# Shaping a minibinder for a DUF2185 protein

An isoleucine on a strand marks the binding site of the target, a bacterial DUF2185 domain-containing protein. The site also offers other nonpolar side chains, an acidic patch and an exposed strand edge. All structures and binding outcomes here are computed predictions rather than measurements.

Target sequence: MKQPGPFEDPENVVVITIDRIMKRESPTLYVTHDEDDGTWQFLDGGEVKEEEARLLSLKEMVNIDPSLTQLSDLPLGWIAWRDNQYSEWIRAQR

Starting binder: LKSRLKRMLLNGKELMIIIDGKTYTLYFDEYLGEYIFEDENGDYAKDEDAVEVVKDFAEKLMK

The predicted pose of the binder on its target:
């Protein structure tokens, strides 16, 4: 197991993403750190069908897209988005 | 997306969860009245850390 990431959450916490991101077919472009329960969602801003939702550990999510460690300090109730995988993240409080 | 996952679980559908490259399923068993977390072979998951984090997630989702 690699060194734990910078997230305060345990590395094995379950997070939400979508099939096309998990398969590396689409970049992560829209991230939420939900205020109500602390859940992380890693999305691409596109439409999502019910069957496309995927659950995986935070560690696995970071393995798919290591740039997500840049958002390790995103506070509860905040979102982050970017135009493409090479752009800087823009953060906003919800 | 959380509300969609909650609806899937309430409708008796299985949720796939990937931890450390291994695929698990989570569902609610109406006859046992409890959430079942199974490994790839259909056996109850034995990794205690995986079981605990999935249980915590399910509790948050169904809350």
């Amino acid at each position: 197991m690699k060194q734990p990431g910078p997230f305060e959450d345990p590395e094995n916490v379950v997070v939400i993403t979508i099939d096309r991101i998990m398969k590396r077919e689409s970049p992560t472009l829209y991230v939420t750190h939900d205020e109500d329960d602390g859940t992380w969602q890693f999305l691409d801003g596109g439409e999502v069908k019910e069957e496309e939702a995927r659950l995986l550990s935070l560690k696995e999510m970071v393995n798919i897209d290591p740039s997500l460690t840049q958002l390790s300090d995103l506070p509860l109730g905040w979102i982050a988005w970017r135009d493409n995988q090479y752009s800087e993240w823009i953060r906003a409080q919800r | 997306l959380k509300s969609r996952l909650k609806r899937m679980l309430l409708n008796g559908k299985e949720l796939m969860i990937i931890i450390d490259g291994k695929t698990y399923t989570l569902y609610f068993d109406e006859y046992l009245g409890e959430y079942i977390f199974e490994d790839e072979n259909g056996d109850y998951a034995k990794d205690e850390d995986a079981v605990e984090v999935v249980k915590d997630f399910a509790e948050k989702l169904m809350k």

In the 63-residue binder, Leu1 and Leu5 rest against target Ile16, while Lys2 forms salt bridges with target Asp34, Asp36 and Asp37. The binder's first strand pairs with the target's backbone at Leu55 and Ser57, and its second helix lies over target Asn12 and Val14. Each variant is made from and compared with the incumbent, the best design so far.

## The two helices and their surroundings

Does Leu5Tyr improve or worsen binding to the target?

Prediction: It worsens it. On the first helix, tyrosine keeps leucine's contacts with target Ile16 and Ala53, reaches Leu55 and hydrogen-bonds to the target backbone at Ala53 and Arg54. The cost of accommodating a bulky, polar-tipped ring may outweigh these additions, and Leu5 stays.

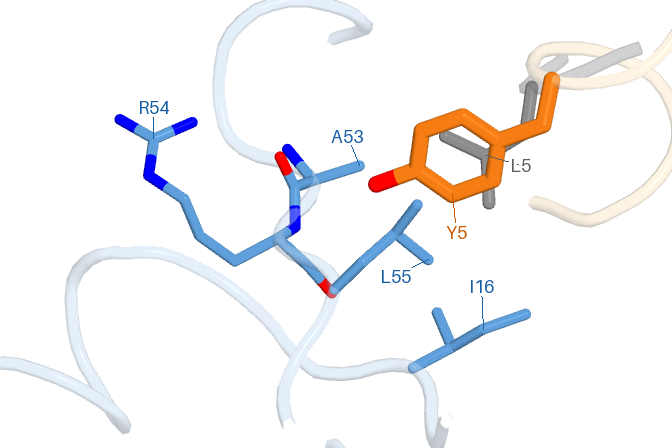
Leu5Tyr, with the old side chain gray, the new one orange, and target Ile16, Ala53, Arg54 and Leu55 blue. These views use one predicted model apiece and draw its polar contacts as dashes; a bond that most other predictions lack is treated as absent in the text.

What happens to binding with Leu1Val, Ile18Val and Asp49Asn?

Prediction: It likely stays put. Val1 retains target Ile16, Val48 and Ala53 and adds Leu43. Val18 preserves the strand pairing, which uses backbone atoms, and binder position 49 still only grazes target Asn12. These conservative mutations are not kept.

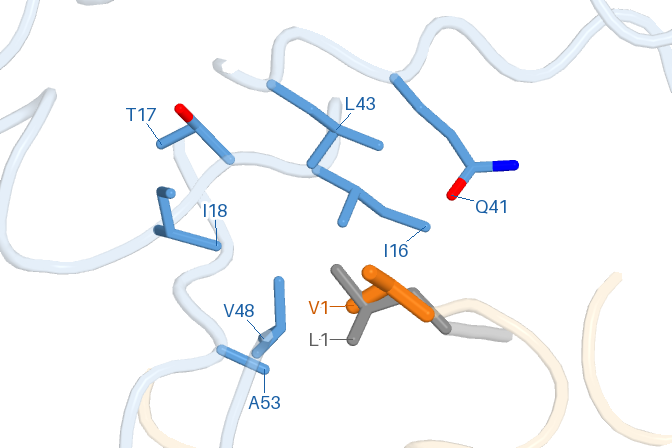
Leu1Val among target Ile16, Leu43, Val48 and Ala53.

What is the binding outcome of Lys63Gln?

Prediction: No meaningful shift. The binder's terminal lysine has no steady partner, and glutamine merely brushes target Asp36 and Asp37. The starting design remains the incumbent.

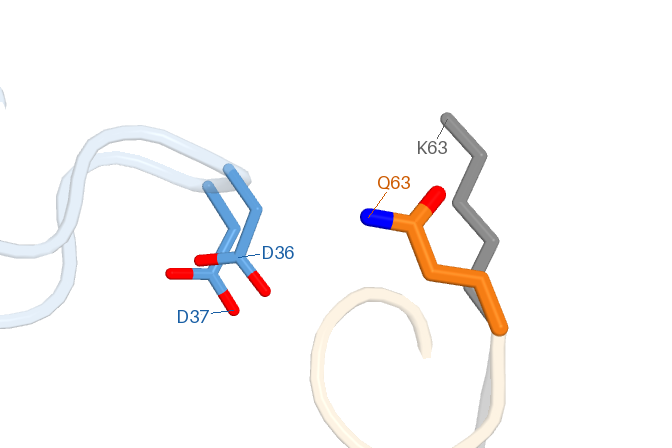
Lys63Gln near target Asp36 and Asp37.

In the model, do Met16Glu, Val53Ala and Lys63Gln tighten or loosen the complex?

Prediction: They tighten it, and all three are carried forward. Binder position 16, on the first strand, still skims target Leu55, and position 53, on the second helix, still meets target Asn12. Binder Asp49 gains a backbone hydrogen bond to Asn12, perhaps because alanine permits a closer approach, while binder Lys60 loses its bond to target Asp37. Lys63Gln alone is neutral, which points toward the other mutations without separating them.

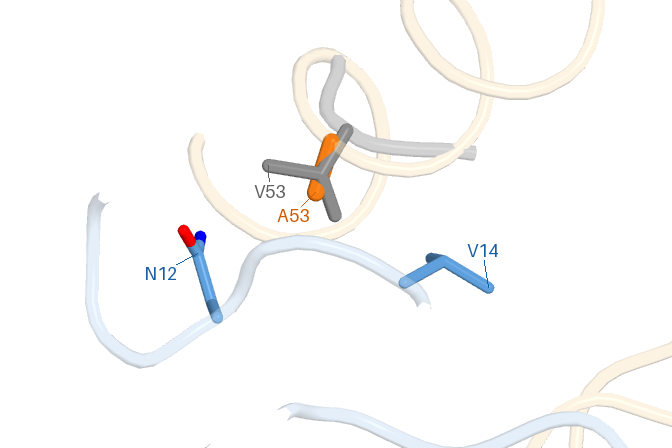
Val53Ala beside target Asn12 and Val14.

Do Arg7Trp and Lys60Arg improve or worsen binding?

Prediction: They improve it, and both join the incumbent. On the second helix, Arg60 keeps lysine's contact with target Asp37 and adds hydrogen bonds to that residue's backbone and to Thr39. Binder position 7 has no steady target contact immediately before or after the change. Elsewhere, binder Asp20 gains a salt bridge with target Lys59, and binder Arg4 loses its bond to target Val48. This pair alone cannot show which mutation matters.

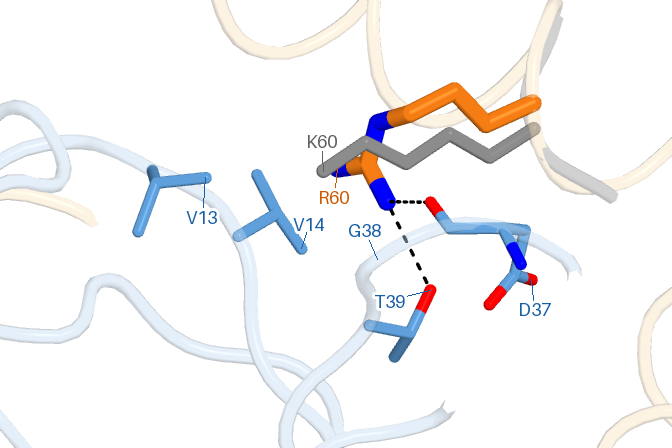
Lys60Arg with target Asp37, Gly38 and Thr39.

## The paired strand

What happens to binding with Ile18Val and Asp49Lys?

Prediction: It likely holds steady. Like isoleucine, Val18 touches target Met22 and Glu60 and maintains the strand pairing. Lys49 gives up the backbone bond to target Asn12 at no evident cost, suggesting that this bond is dispensable. Neither mutation is kept.

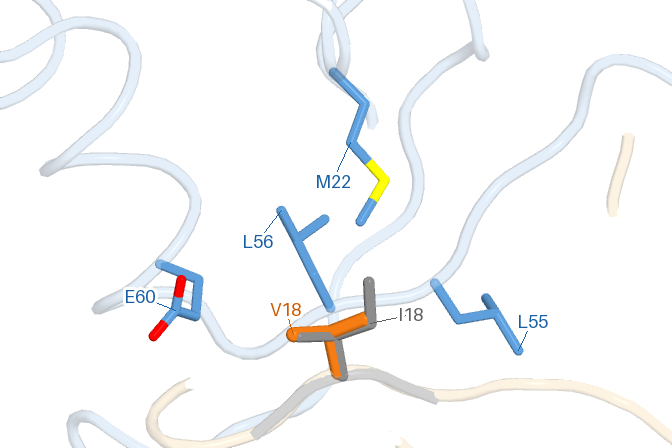
Ile18Val with target Met22, Leu55, Leu56 and Glu60.

What is the binding outcome of Ile19Leu?

Prediction: No real change. Either isomer lies against target Ser57. Binder Ile18 loses touch with target Glu60, and the salt bridge from binder Asp20 to target Lys59 disappears, so neither seems essential. Ile19 stays.

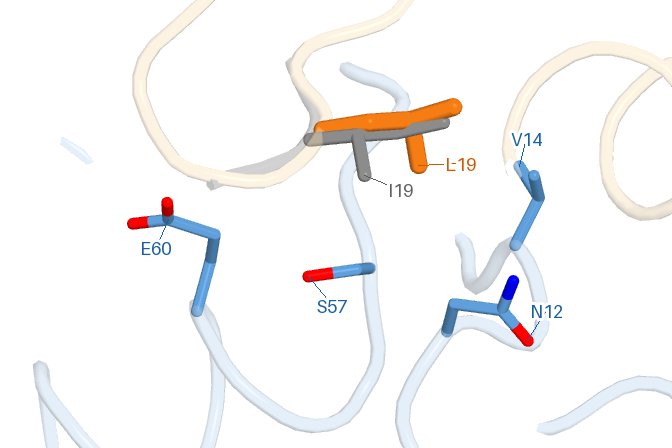
Ile19Leu near target Asn12, Val14, Ser57 and Glu60.

## The nonpolar pocket and the acidic patch

Do Leu1Phe and Arg4Met tighten or loosen the modelled complex?

Prediction: They loosen it and are set aside. Phe1 reaches target Ile18 and Leu43 but leaves Glu50, while Met4 touches target Lys49 and Glu50 without arginine's positive charge. Binder Leu5 loses target Leu55, and binder Arg60 its bond to target Thr39. Crowding by the ring, the missing charge or both could be responsible.

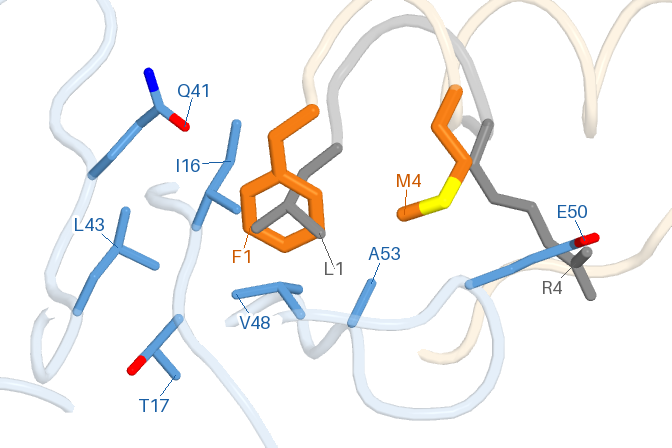
Leu1Phe and Arg4Met with target Ile16, Leu43, Val48 and Glu50.

Do Lys2Arg, Leu5Trp and Ala53Trp improve or worsen binding?

Prediction: They worsen it greatly. Arg2 keeps salt bridges to target Asp34 and Asp36, but loses Asp37 and Ile16 and approaches the like-charged target Arg94. Trp5 spreads onto target Leu43, Val48 and Ala53, apparently displacing binder Leu1 from target Ile16 and Ala53. Binder Trp53 extends beyond target Asn12 to Pro10 and Val13. The damage cannot be assigned to one mutation, and none is kept.

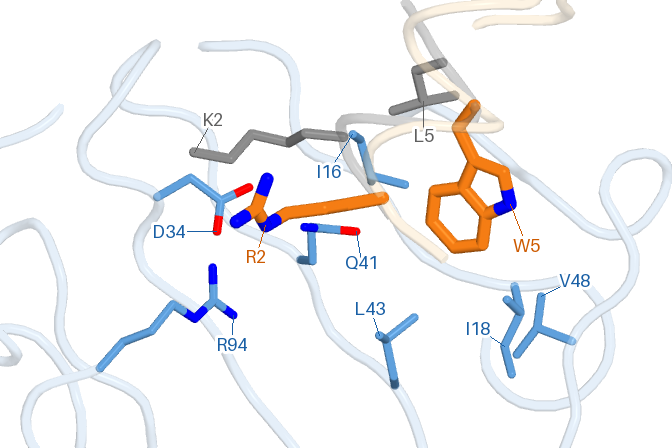
Lys2Arg and Leu5Trp, with the old binder laid onto the new pose, near target Ile16, Asp34, Val48 and Arg94.

What happens to binding in the Arg60Lys variant?

Prediction: It likely stays level. Lysine still rests on target Asp37 but lacks arginine's hydrogen bonds, which therefore seem to add little. The earlier gain may owe more to Arg7Trp, although no direct contact explains how. The incumbent keeps Arg60.

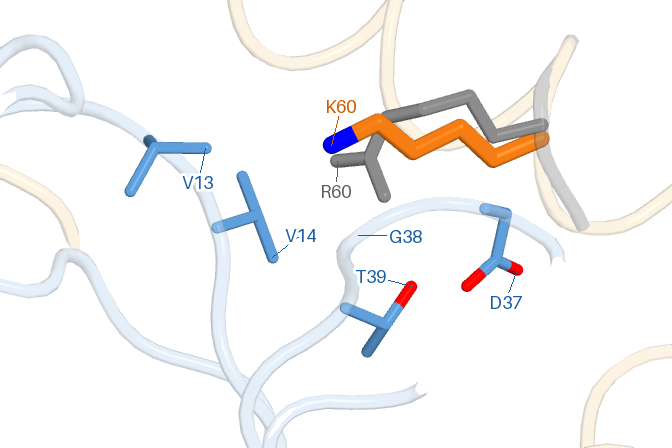
Arg60Lys beside target Asp37, Gly38 and Thr39.

What is the binding outcome of Leu1Gln with Ile19Asn?

Prediction: A large reduction. Gln1 abandons the pocket around target Ile16, Val48 and Ala53 for a glancing contact with Asp36, and Asn19 now only skims target Ser57 and Glu60. Binder Lys2 also loses target Ile16 and its salt bridge to Asp34. Polar amides are probably poor substitutes for nonpolar packing, though their separate effects are unknown. Both are dropped.

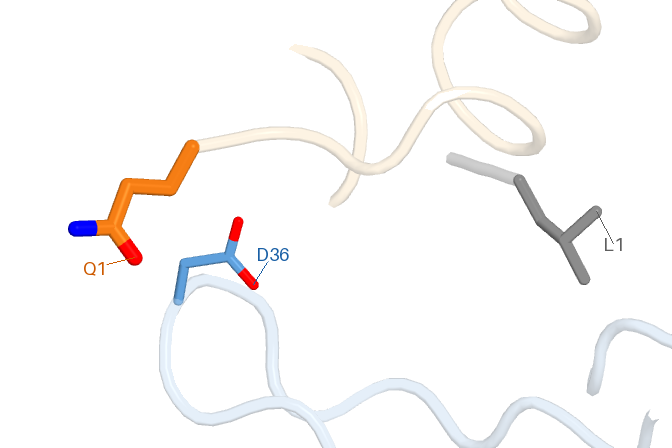
Leu1Gln near target Asp36, with the old binder laid onto the new pose.

In the model, does Leu1Tyr tighten or loosen the complex?

Prediction: It loosens it. Tyrosine keeps leucine's partners and adds target Ile18, but binder Leu5 comes away from target Ile16. As in the Phe1 variant, a ring seems to fill the pocket at a neighbour's expense. Leu1 stays.

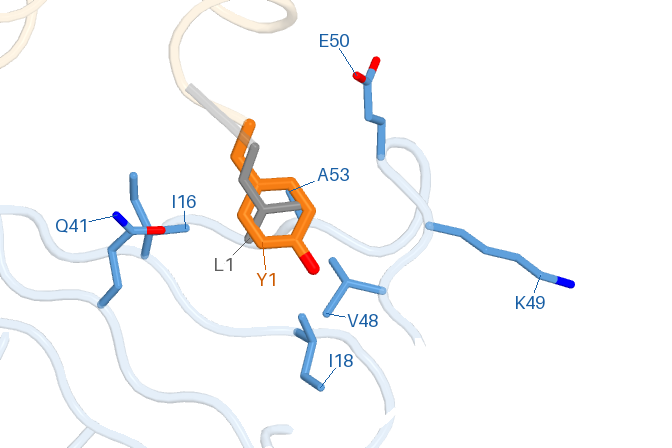
Leu1Tyr among target Ile16, Ile18, Val48, Glu50 and Ala53.

## The binder's sheet and the interface rim

Does Ile19Phe improve or worsen binding?

Prediction: It worsens it. Phenylalanine reaches beyond target Ser57 to Asn12 and Val14, while binder Ile18 loses target Met22. Since leucine is tolerated here, the ring's bulk may be shifting the paired strand. The incumbent stands.

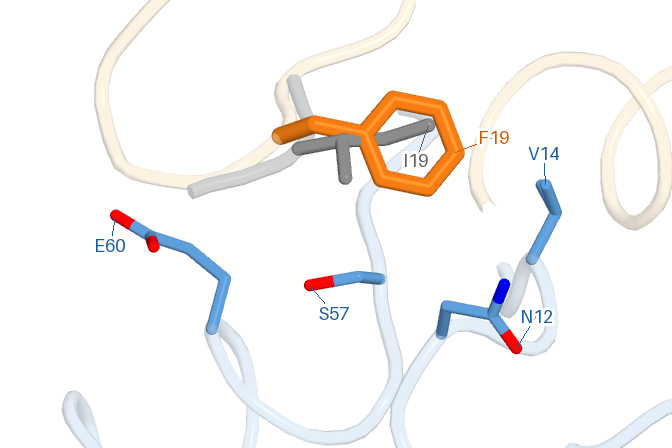
Ile19Phe with target Asn12, Val14, Ser57 and Glu60.

What happens to binding in the Arg4Lys variant?

Prediction: It likely stays put. Both side chains extend from the first helix to target Glu50, and both place a positive charge near that acid. Arg4 is retained.

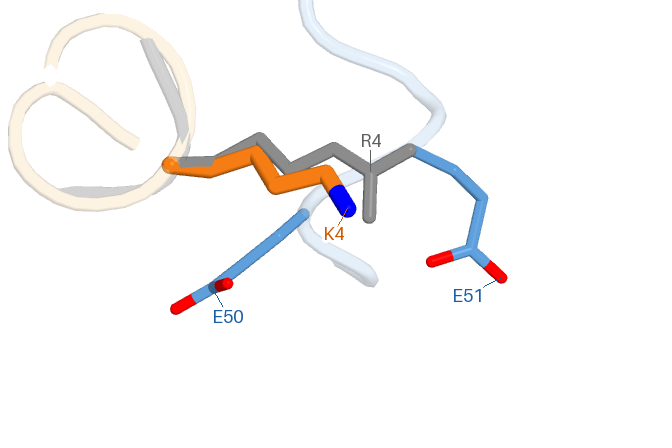
Arg4Lys near target Glu50 and Glu51.

What is the binding outcome of Phe37Val?

Prediction: A large improvement, making this variant the incumbent. Neither side chain, on the binder's third strand, has steady contact with the target, so the contacts do not explain the result. Valine generally suits strands and might help the binder's own fold, but that is conjecture.

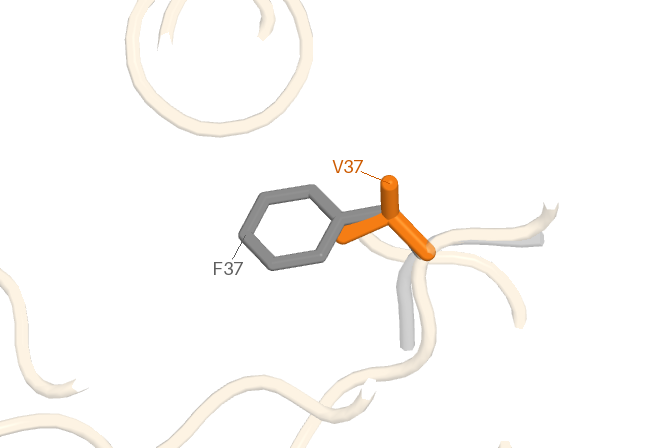
Phe37Val, with no target residue close enough to be drawn.

Do Ile18Leu and Asp49Gln tighten or loosen the modelled complex?

Prediction: Neither; it is essentially unchanged. Leu18 keeps the strand pairing and its contacts with target Met22 and Glu60, and both it and binder Ile17 gain target Leu56. Gln49 preserves the backbone bond to target Asn12. The added packing brings no clear benefit, and the mutations are not adopted.

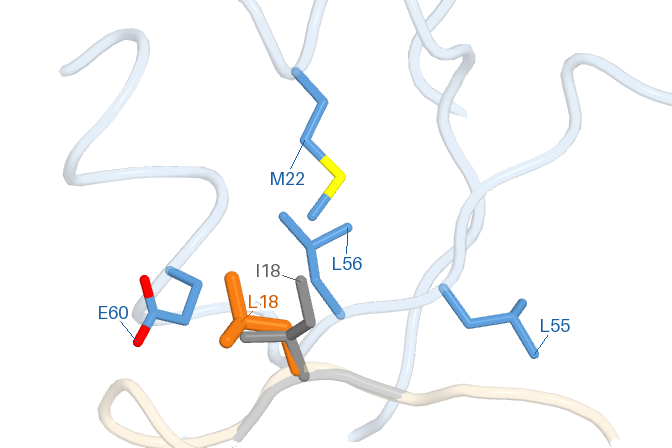
Ile18Leu with target Met22, Leu55, Leu56 and Glu60.

## The whole interface

The best design carries Arg7Trp, Met16Glu, Phe37Val, Val53Ala, Lys60Arg and Lys63Gln. It is predicted to bind far better than the start, with a confidently modelled interface.

Final binder: LKSRLKWMLLNGKELEIIIDGKTYTLYFDEYLGEYIVEDENGDYAKDEDAVEAVKDFAERLMQ

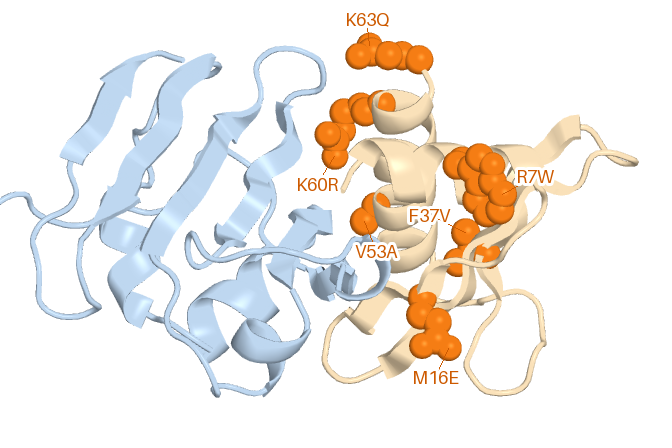
The final complex, with the target pale blue, the binder pale orange and side chains that differ from the start as orange spheres.

The predictions favor nonpolar cover for target Val14, Ile16, Val48 and Leu55, supplied by medium-sized aliphatic residues at binder positions 1 and 5, alongside the unvaried Leu15, Ile17 and Phe57. They favor keeping binder Lys2 against the acidic patch and a strand paired with target Leu55 and Ser57, with aliphatic side chains at binder positions 18 and 19. Lysine or arginine serves at binder positions 4 and 60, and position 49 tolerates varied polar residues.

Away from the target, the predictions strongly prefer valine to phenylalanine at binder position 37. They disfavor the aromatic rings tried at positions 1, 5 and 19, even when these reach more of the target, and polar amides placed together at positions 1 and 19.